The target is a response regulator from Klebsiella pneumoniae.

Target sequence: MPDLNDGDLTEERNISVVLINRYPLESIAIKTLLENKGVSVTGEAINGMDALRIVDQLQPNTIIVDVDLPDIDGIGLVETLRKRLYKGSGFVE

Starting nanobody, numbered sequentially along the chain: EVQLVESGGGLVQAGGSLRLSCVASGIIEDSDLLAWYRQPPGNERDWVATIYRGSTNYADSVKGRFTVSRDNAKNTLYLQMNSLEPEDTATYYCWDADLGIWGQGTLVTVSS

Co-folded model of the target and the binder:
């Protein structure tokens, strides 16, 4: 892929995000803002259990996690992902 | 191989109490995120309670009635269920989120 070695443009075009937010309208708003800036939202989850499965599968560069999830808190989710060898960045709310 | 085994289920009258136990059968290295789920008859598995290092969270339907706790020396997760209602009838499962494993379940039946 020619983009692998193009520096900032390659990284900007290849930034992949999974959104973990229990509220669909908040997810839509965040997704719209990110996509307007050229950031790709490659997956979404509404709870921690689905998030663990999706992040393992997709291995995104970044996750954006709402602190208020229905089954676990977002900080605990990020720490659990680190133990399961997630190497990307995690941002809580 | 680590296995989780739930116990303590049974038949109880409405208003009663039960304590469920979930015992890990192997050495768990660093499991910090554990949870209880339940599956009512004919329904999907629903989240009940979570413990992460001592911080607890509960589904709204059980807050104030159920308490999750953990005894690390015994590799055991507990669910104390008080003021049980018929709607609490379900198979209860423990879940180790760090390892991604479920127990086999224990049946709780709450009669009117």
């Amino acid at each position: 892929m020619p983009d692998l070695n193009d520096g900032d443009l390659t990284e900007e075009r290849n930034i992949s995000v999974v959104l973990i937010n229990r509220y669909p309208l908040e997810s839509i708003a965040i997704k719209t803002l990110l996509e307007n800036k050229g950031v790709s939202v490659t997956g979404e989850a509404i709870n921690g259990m689905d998030a663990l499965r999706i992040v393992d599968q997709l291995q995104p560069n970044t996750i954006i996690v709402d602190v208020d999830l229905p089954d676990i808190d977002g900080i605990g989710l990020v720490e659990t992902l680190r133990k399961r060898l997630y190497k990307g960045s995690g941002f809580v709310e | 191989e680590v296995q989780l085994v739930e116990s303590g289920g049974g038949l109880v009258q409405a208003g009663g109490s039960l304590r469920l136990s979930c015992v890990a059968s192997g050495i768990i290295e660093d499991s910090d995120l554990l949870a209880w789920y339940r599956q009512p008859p004919g329904n999907e598995r629903d989240w009940v309670a979570t413990i992460y290092r001592g911080s607890t969270n509960y589904a709204d339907s059980v807050k104030g009635r159920f308490t999750v706790s953990r005894d690390n020396a015994k590799n055991t997760l507990y669910l104390q269920m008080n003021s049980l209602e018929p709607e609490d009838t379900a198979t209860y499962y423990c879940w180790d989120a760090d390892l991604g494993i479920w127990g086999q379940g224990t049946l709780v039946t709450v009669s009117s």

All structures and binding effects described here are computed, and none has been measured.

## Variant 1: positions 98 and 100

Asp98→Leu with Gly100→Thr, both in the binder's CDR3, is predicted to be neutral. Asp98 forms a salt bridge with the target's Lys83, whereas leucine lies against Thr80, Lys83 and Arg84 on the same helix. Gly100 only grazes target Arg84, and threonine hydrogen-bonds to it. The new contacts may simply offset the lost charge pair. The starting design remains the current lead.

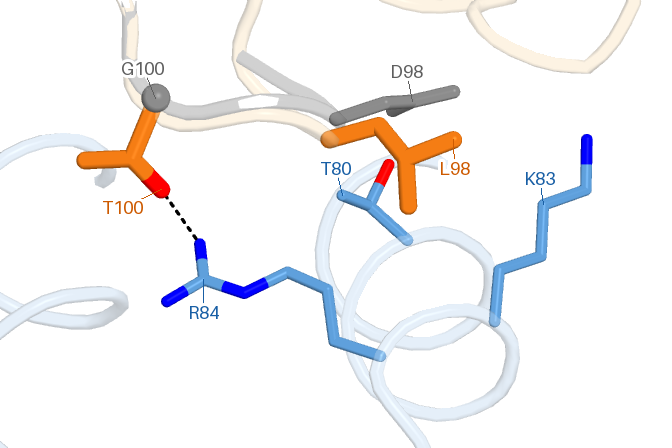
Asp98→Leu and Gly100→Thr beside target Thr80, Lys83 and Arg84, with old side chains gray, new ones orange and target residues blue. The close-ups each come from a single predicted structure, whose polar contacts are dashed; the description keeps to bonds found in a majority of the models.

## Variant 2: positions 98 and 100

At the same sites, Asp98→Ala with Gly100→Trp is predicted to be strongly deleterious. The complex cannot be modelled reliably, so the new contacts are unknown. Alanine gives up the salt bridge to target Lys83 with little surface to replace it, and tryptophan may be too bulky where glycine sat.

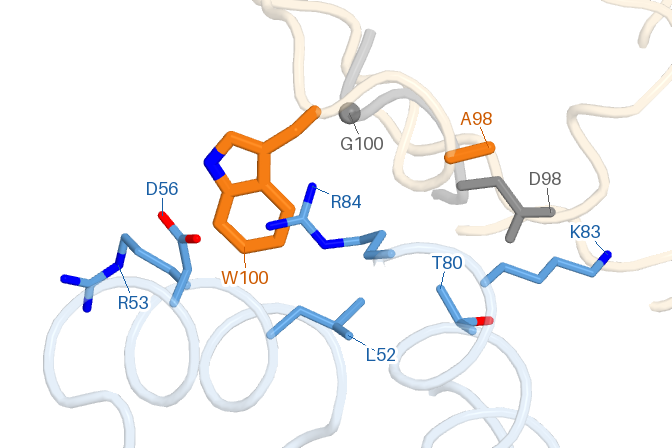
Asp98→Ala and Gly100→Trp near target Leu52, Thr80, Lys83 and Arg84.

## Variant 3: positions 33 and 53

Combining Leu33→Ile in CDR1 with Arg53→Tyr in CDR2 gives a design expected to be a weaker binder. In the current lead, Leu33 rests on the target's Ile72 and Thr80, while Arg53 pairs with target Glu79, despite lying near the like-charged Lys83. The variant has no dependable binding geometry. Losing the salt bridge is a plausible cause, although isoleucine's different branching could also matter.

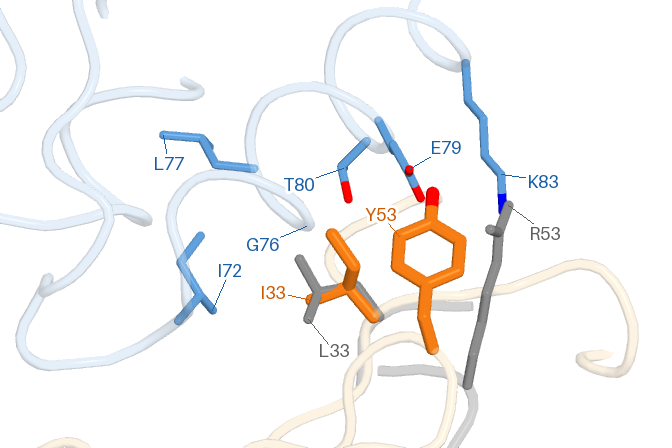
Leu33→Ile and Arg53→Tyr, overlaid on the earlier design's pose, with target Ile72, Glu79, Thr80 and Lys83.

## Variant 4: positions 32 and 52

Asp32→Leu in CDR1 and Tyr52→Arg in CDR2 together underperform in silico. Asp32 makes a salt bridge to the target's Lys83, and Tyr52 covers target Gly76 while hydrogen-bonding to Glu79. The variant's placement is too uncertain to read. Glycine leaves a flat patch on a helix, which may suit a ring better than a flexible arginine.

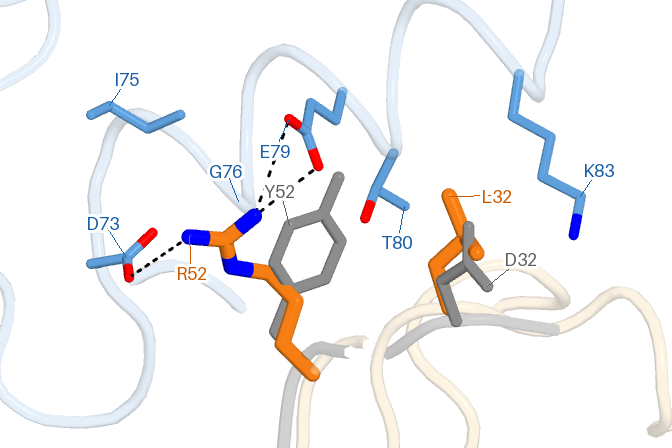
Asp32→Leu and Tyr52→Arg near target Gly76, Glu79 and Lys83.

## Variant 5: positions 30 and 53

The pairing of Asp30→Phe in CDR1 with Arg53→Gln is predicted to be very harmful, and yields no trustworthy complex. Asp30 bonds to the target's Lys83 through its backbone, which phenylalanine could in principle preserve. Glutamine, however, cannot reproduce arginine's salt bridge to target Glu79. Suspicion again falls on position 53, though the phenylalanine may contribute.

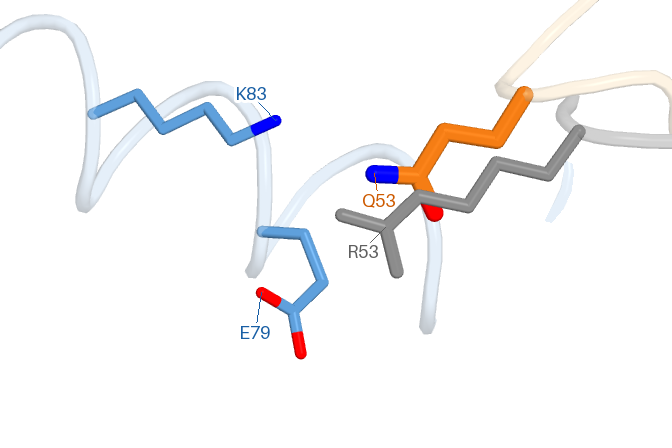
Arg53→Gln with target Glu79 and Lys83.

## Variant 6: positions 33 and 50

With Leu33→Asp and the CDR2 mutation Thr50→Ile, the design is expected to be a much weaker binder. Thr50 normally hydrogen-bonds to the backbone of the target's Asp71 and nestles against Asp71 and Ile72. No reliable pose emerges, but both mutations look chemically costly: isoleucine lacks the hydroxyl, and aspartate puts a charge where Leu33 meets the greasy target Ile72.

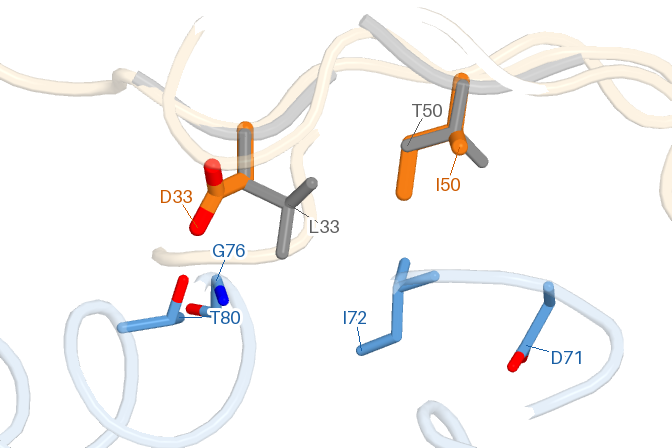
Leu33→Asp and Thr50→Ile, superimposed on the earlier design's pose, with target Asp71, Ile72 and Thr80.

## Variant 7: positions 52 and 57

Tyr52→Trp and Asn57→Lys, both in CDR2, are jointly predicted to be beneficial. Tryptophan loses tyrosine's hydrogen bond to the target's Glu79 but spreads beyond Gly76 onto Asp73 and Ile75. Asn57 makes no lasting contact, whereas lysine forms a salt bridge with target Asp68, bonds to the Leu69 backbone and lies along Asp71 and Ile72. A long, positive side chain is a natural match for this acidic loop.

Elsewhere, the binder's Tyr37 loses its hydrogen bond to target Asp71, its Asp98 gains one to Thr80, and its Asp32 now sits near the like-charged Glu79. This variant becomes the current lead.

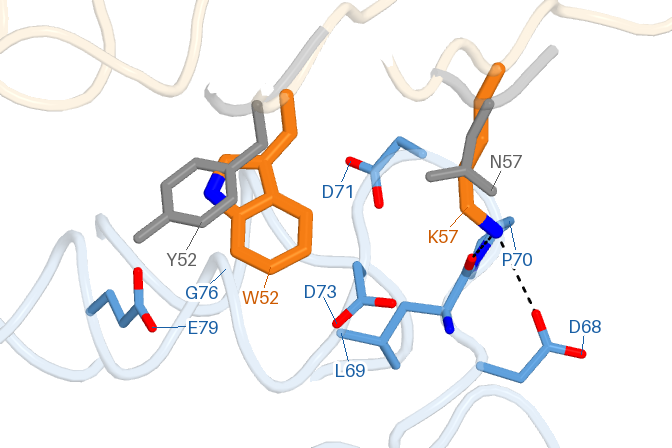
Tyr52→Trp and Asn57→Lys with target Asp68, Leu69, Asp71, Asp73, Gly76 and Glu79.

## Variant 8: position 31

On its own, Ser31→Ala in CDR1 is predicted to be deleterious. Serine only brushes the target's Lys83, and alanine has no persistent contact. So faint a contact hardly explains the result, though the hydroxyl may help shape the loop or offer lysine a polar partner. Ser31 stays.

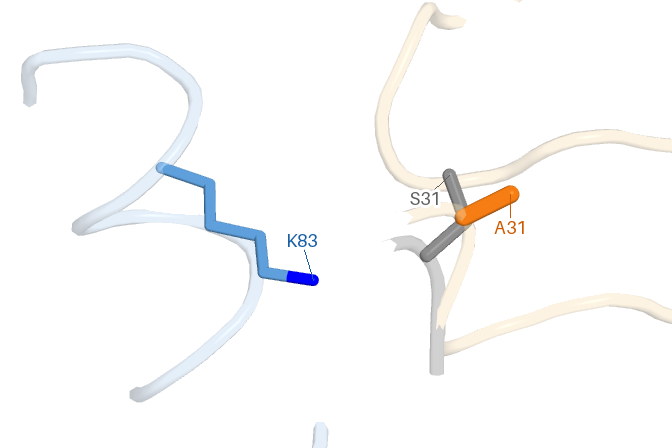
Ser31→Ala beside target Lys83.

## Variant 9: position 57

Lys57→His underperforms the current lead in silico. Histidine touches the target's Asp71 and bonds to its backbone, but lysine's links to Asp68, Leu69 and Ile72 disappear. The binder's Thr50 also slips off Ile72. Histidine is shorter and mostly uncharged, so this single mutation suggests that reach and positive charge matter here.

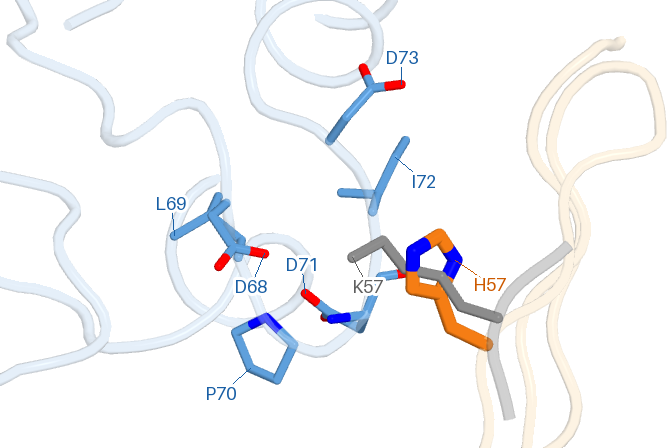
Lys57→His against the target loop from Asp68 to Asp73.

## Variant 10: positions 33 and 52

Leu33→Val with Trp52→His is predicted to be harmless, with no clear gain. Valine keeps the target's Ile72 and trades Thr80 for Gly76. Histidine still covers target Ile75 and Gly76, and hydrogen-bonds to Asp73 and Glu79. Target Ile72 gains contact with the binder's Trp95 but loses Thr50 and Lys57. A smaller ring seems able to make up in polar bonds what it lacks in area. The current lead keeps Leu33 and Trp52.

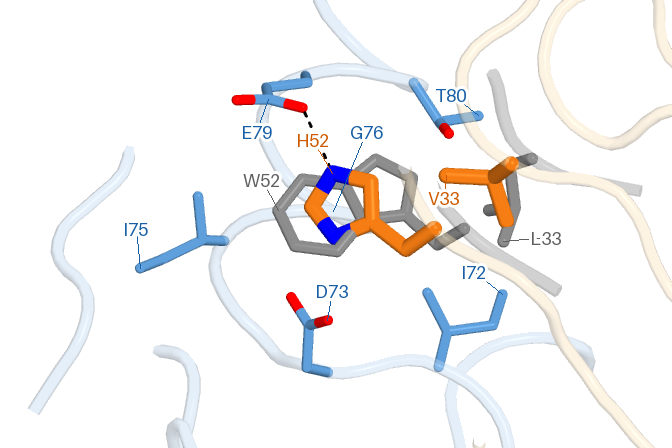
Leu33→Val and Trp52→His with target Ile72, Asp73, Ile75, Gly76 and Glu79.

## Variant 11: position 98

The single mutation Asp98→Val is predicted to be helpful. Valine still lies against the target's Lys83 but gives up aspartate's salt bridge to it and the hydrogen bond to Thr80. The binder's Thr50 also loses touch with target Ile72. These losses do not explain the improvement. One possibility is that aspartate pays more for shedding water than its bonds return, while valine sits comfortably on lysine's hydrocarbon stem. Val98 is carried into the current lead.

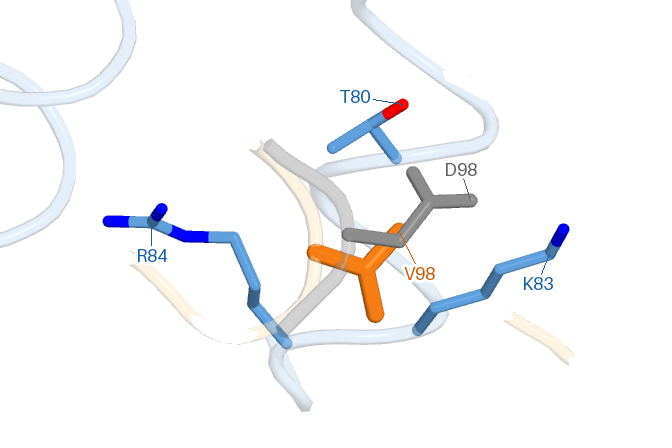
Asp98→Val with target Thr80, Lys83 and Arg84.

## Variant 12: positions 30 and 100

Asp30→His together with Gly100→Pro is predicted to be neutral. Histidine keeps the backbone hydrogen bond to the target's Lys83 and also leans on that residue. Proline rests on target Arg84, which glycine hardly reaches. Extra contact with these flexible side chains apparently adds little, and neither mutation is kept.

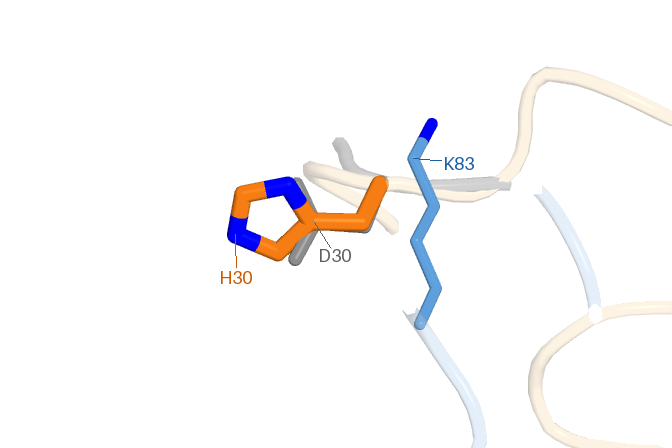
Asp30→His beside target Lys83.

## Variant 13: positions 53 and 98

A design carrying Arg53→Asn and Val98→Tyr is expected to be a weaker binder than the current lead. Asparagine scarcely reaches the target's Glu79, so the salt bridge is gone, while tyrosine extends valine's contact from Lys83 to Arg84. The binder's Tyr37 and Trp47 gain hydrogen bonds to target Asp71 and Thr50 regains Ile72, but Leu33 leaves Thr80 and Lys57 leaves Asp71. The missing salt bridge may outweigh the gains, though tyrosine's own effect is unresolved.

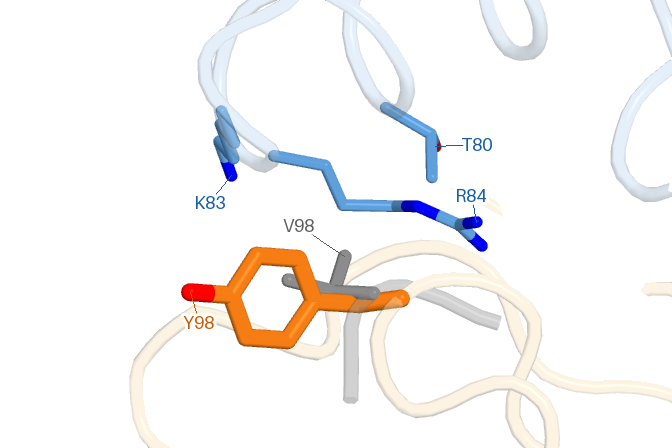
Val98→Tyr with target Thr80, Lys83 and Arg84.

## Variant 14: positions 57 and 97

Lys57→His, this time with Ala97→Trp in CDR3, is predicted to be harmful. Lysine lies along the target's loop, whereas histidine now makes no stable contact. Tryptophan keeps alanine's backbone bond to target Arg84 and reaches Gly48, Met49, Leu52, Asp71 and Ile72. Meanwhile, the binder's Trp95 loses Leu52, and Leu33 shifts from Thr80 to Gly76. Histidine is already unfavorable alone in variant 9, so the lesson is only that tryptophan's broad contact does not rescue it.

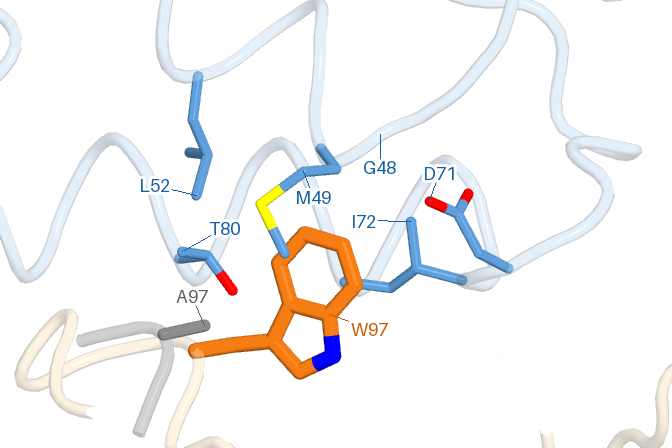
Ala97→Trp among target Gly48, Met49, Leu52, Asp71 and Ile72.

## Variant 15: positions 32 and 50

Asp32→Gly with Thr50→Ile underperforms badly in silico, leaving no credible pose. Glycine removes both the salt bridge to the target's Lys83 and the repulsion from Glu79, and may loosen CDR1. Isoleucine cannot make threonine's hydrogen bond to the target Asp71 backbone. It also appears in variant 6, with a similar result, which implicates it without isolating it.

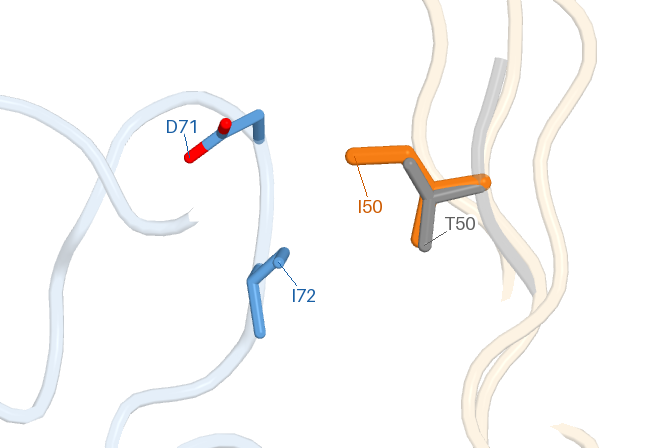
Thr50→Ile, placed on the earlier design's pose, with target Asp71 and Ile72.

## Variant 16: positions 32 and 100

The combination of Asp32→Met and Gly100→Asp is predicted to be beneficial. Methionine only skims the target's Lys83, giving up the salt bridge but ending the repulsion from Glu79. Asp100, like glycine, merely grazes target Arg84.

Other binder residues rearrange. Ser31 now hydrogen-bonds to target Lys83 as Asp30 lets go, Trp52 both covers and bonds to Glu79, Arg53 no longer crowds Lys83, and Leu33 loses Thr80. The gain may come from these shifts or from Asp100's longer-range attraction to the basic end of the helix. Since leucine and glycine at 32 appear in poorer variants, removing that charge is no guarantee. Both mutations join the current lead.

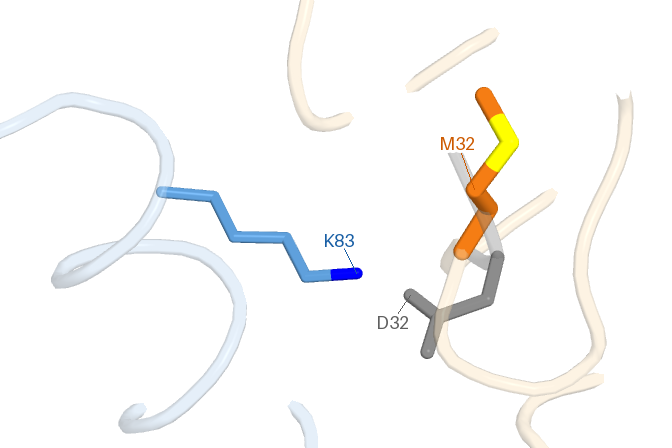
Asp32→Met beside target Lys83.

## Variant 17: positions 53 and 97

Arg53→Asn with Ala97→Val is predicted to be deleterious. Asparagine loses hold of the target's Glu79, and the binder's Trp52 loses its hydrogen bond there too. Valine preserves the backbone bond to target Arg84 and adds contact with Leu52 and Thr80. The binder's Leu33 regains Thr80, but Lys57 leaves Asp73 and Trp95 leaves Leu52. As in variant 14, a larger residue at 97 seems to take Leu52 away from Trp95. Neither mutation is kept.

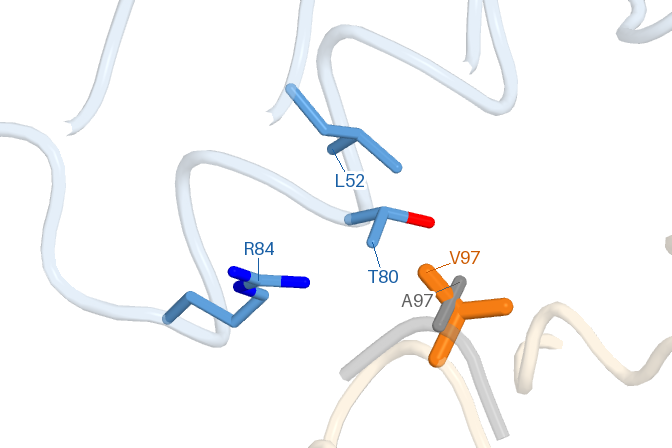
Ala97→Val with target Leu52, Thr80 and Arg84.

## What this target wants

Variant 16 is the best design overall, combining Asp32→Met, Tyr52→Trp, Asn57→Lys, Asp98→Val and Gly100→Asp. Its interface is modelled with confidence, and it is expected to be a much stronger binder than the starting design.

Final sequence: EVQLVESGGGLVQAGGSLRLSCVASGIIEDSMLLAWYRQPPGNERDWVATIWRGSTKYADSVKGRFTVSRDNAKNTLYLQMNSLEPEDTATYYCWDAVLDIWGQGTLVTVSS

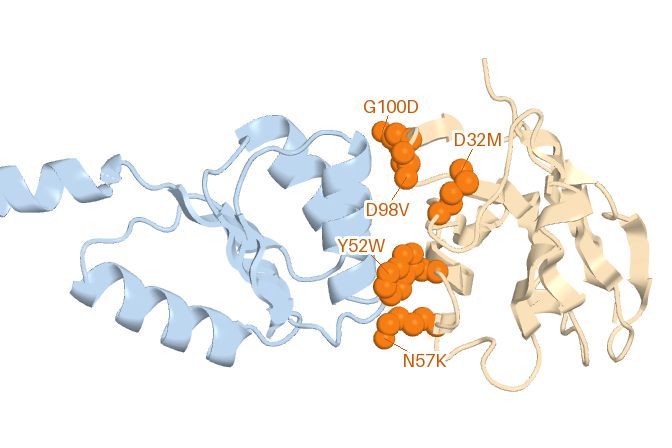
The final complex, with the target pale blue, the binder pale orange and side chains that differ from the start as orange spheres.

The predictions favor positive charge in CDR2 facing the target's acidic residues: Lys57 along the Asp68 to Asp73 loop and Arg53 at Glu79. They also favor a ring at binder position 52 over target Ile75 and Gly76, a hydroxyl at 50 for the Asp71 backbone, and a modest hydrophobic residue at 33 against Ile72. Around target Lys83, the preferred binder residues are uncharged: Ser31 for hydrogen bonding, Val98 for packing and, less certainly, Met32.

The binder's aromatic residues complete the interface, with Tyr37, Trp95 and Trp102 on target Met49, Trp95 also on Leu52, and Trp47 on Pro70 and Asp71. None is mutated, so their importance is inferred from contacts alone. Binder Ala97 holds target Arg84 through its backbone, and larger residues there show no benefit in the pairs tried.

The predictions argue most directly against alanine at 31, histidine at 57 and a return to aspartate at 98. From paired mutations only, they also discourage replacing Arg53, or placing isoleucine at 50, aspartate at 33, arginine at 52 or tryptophan at 100.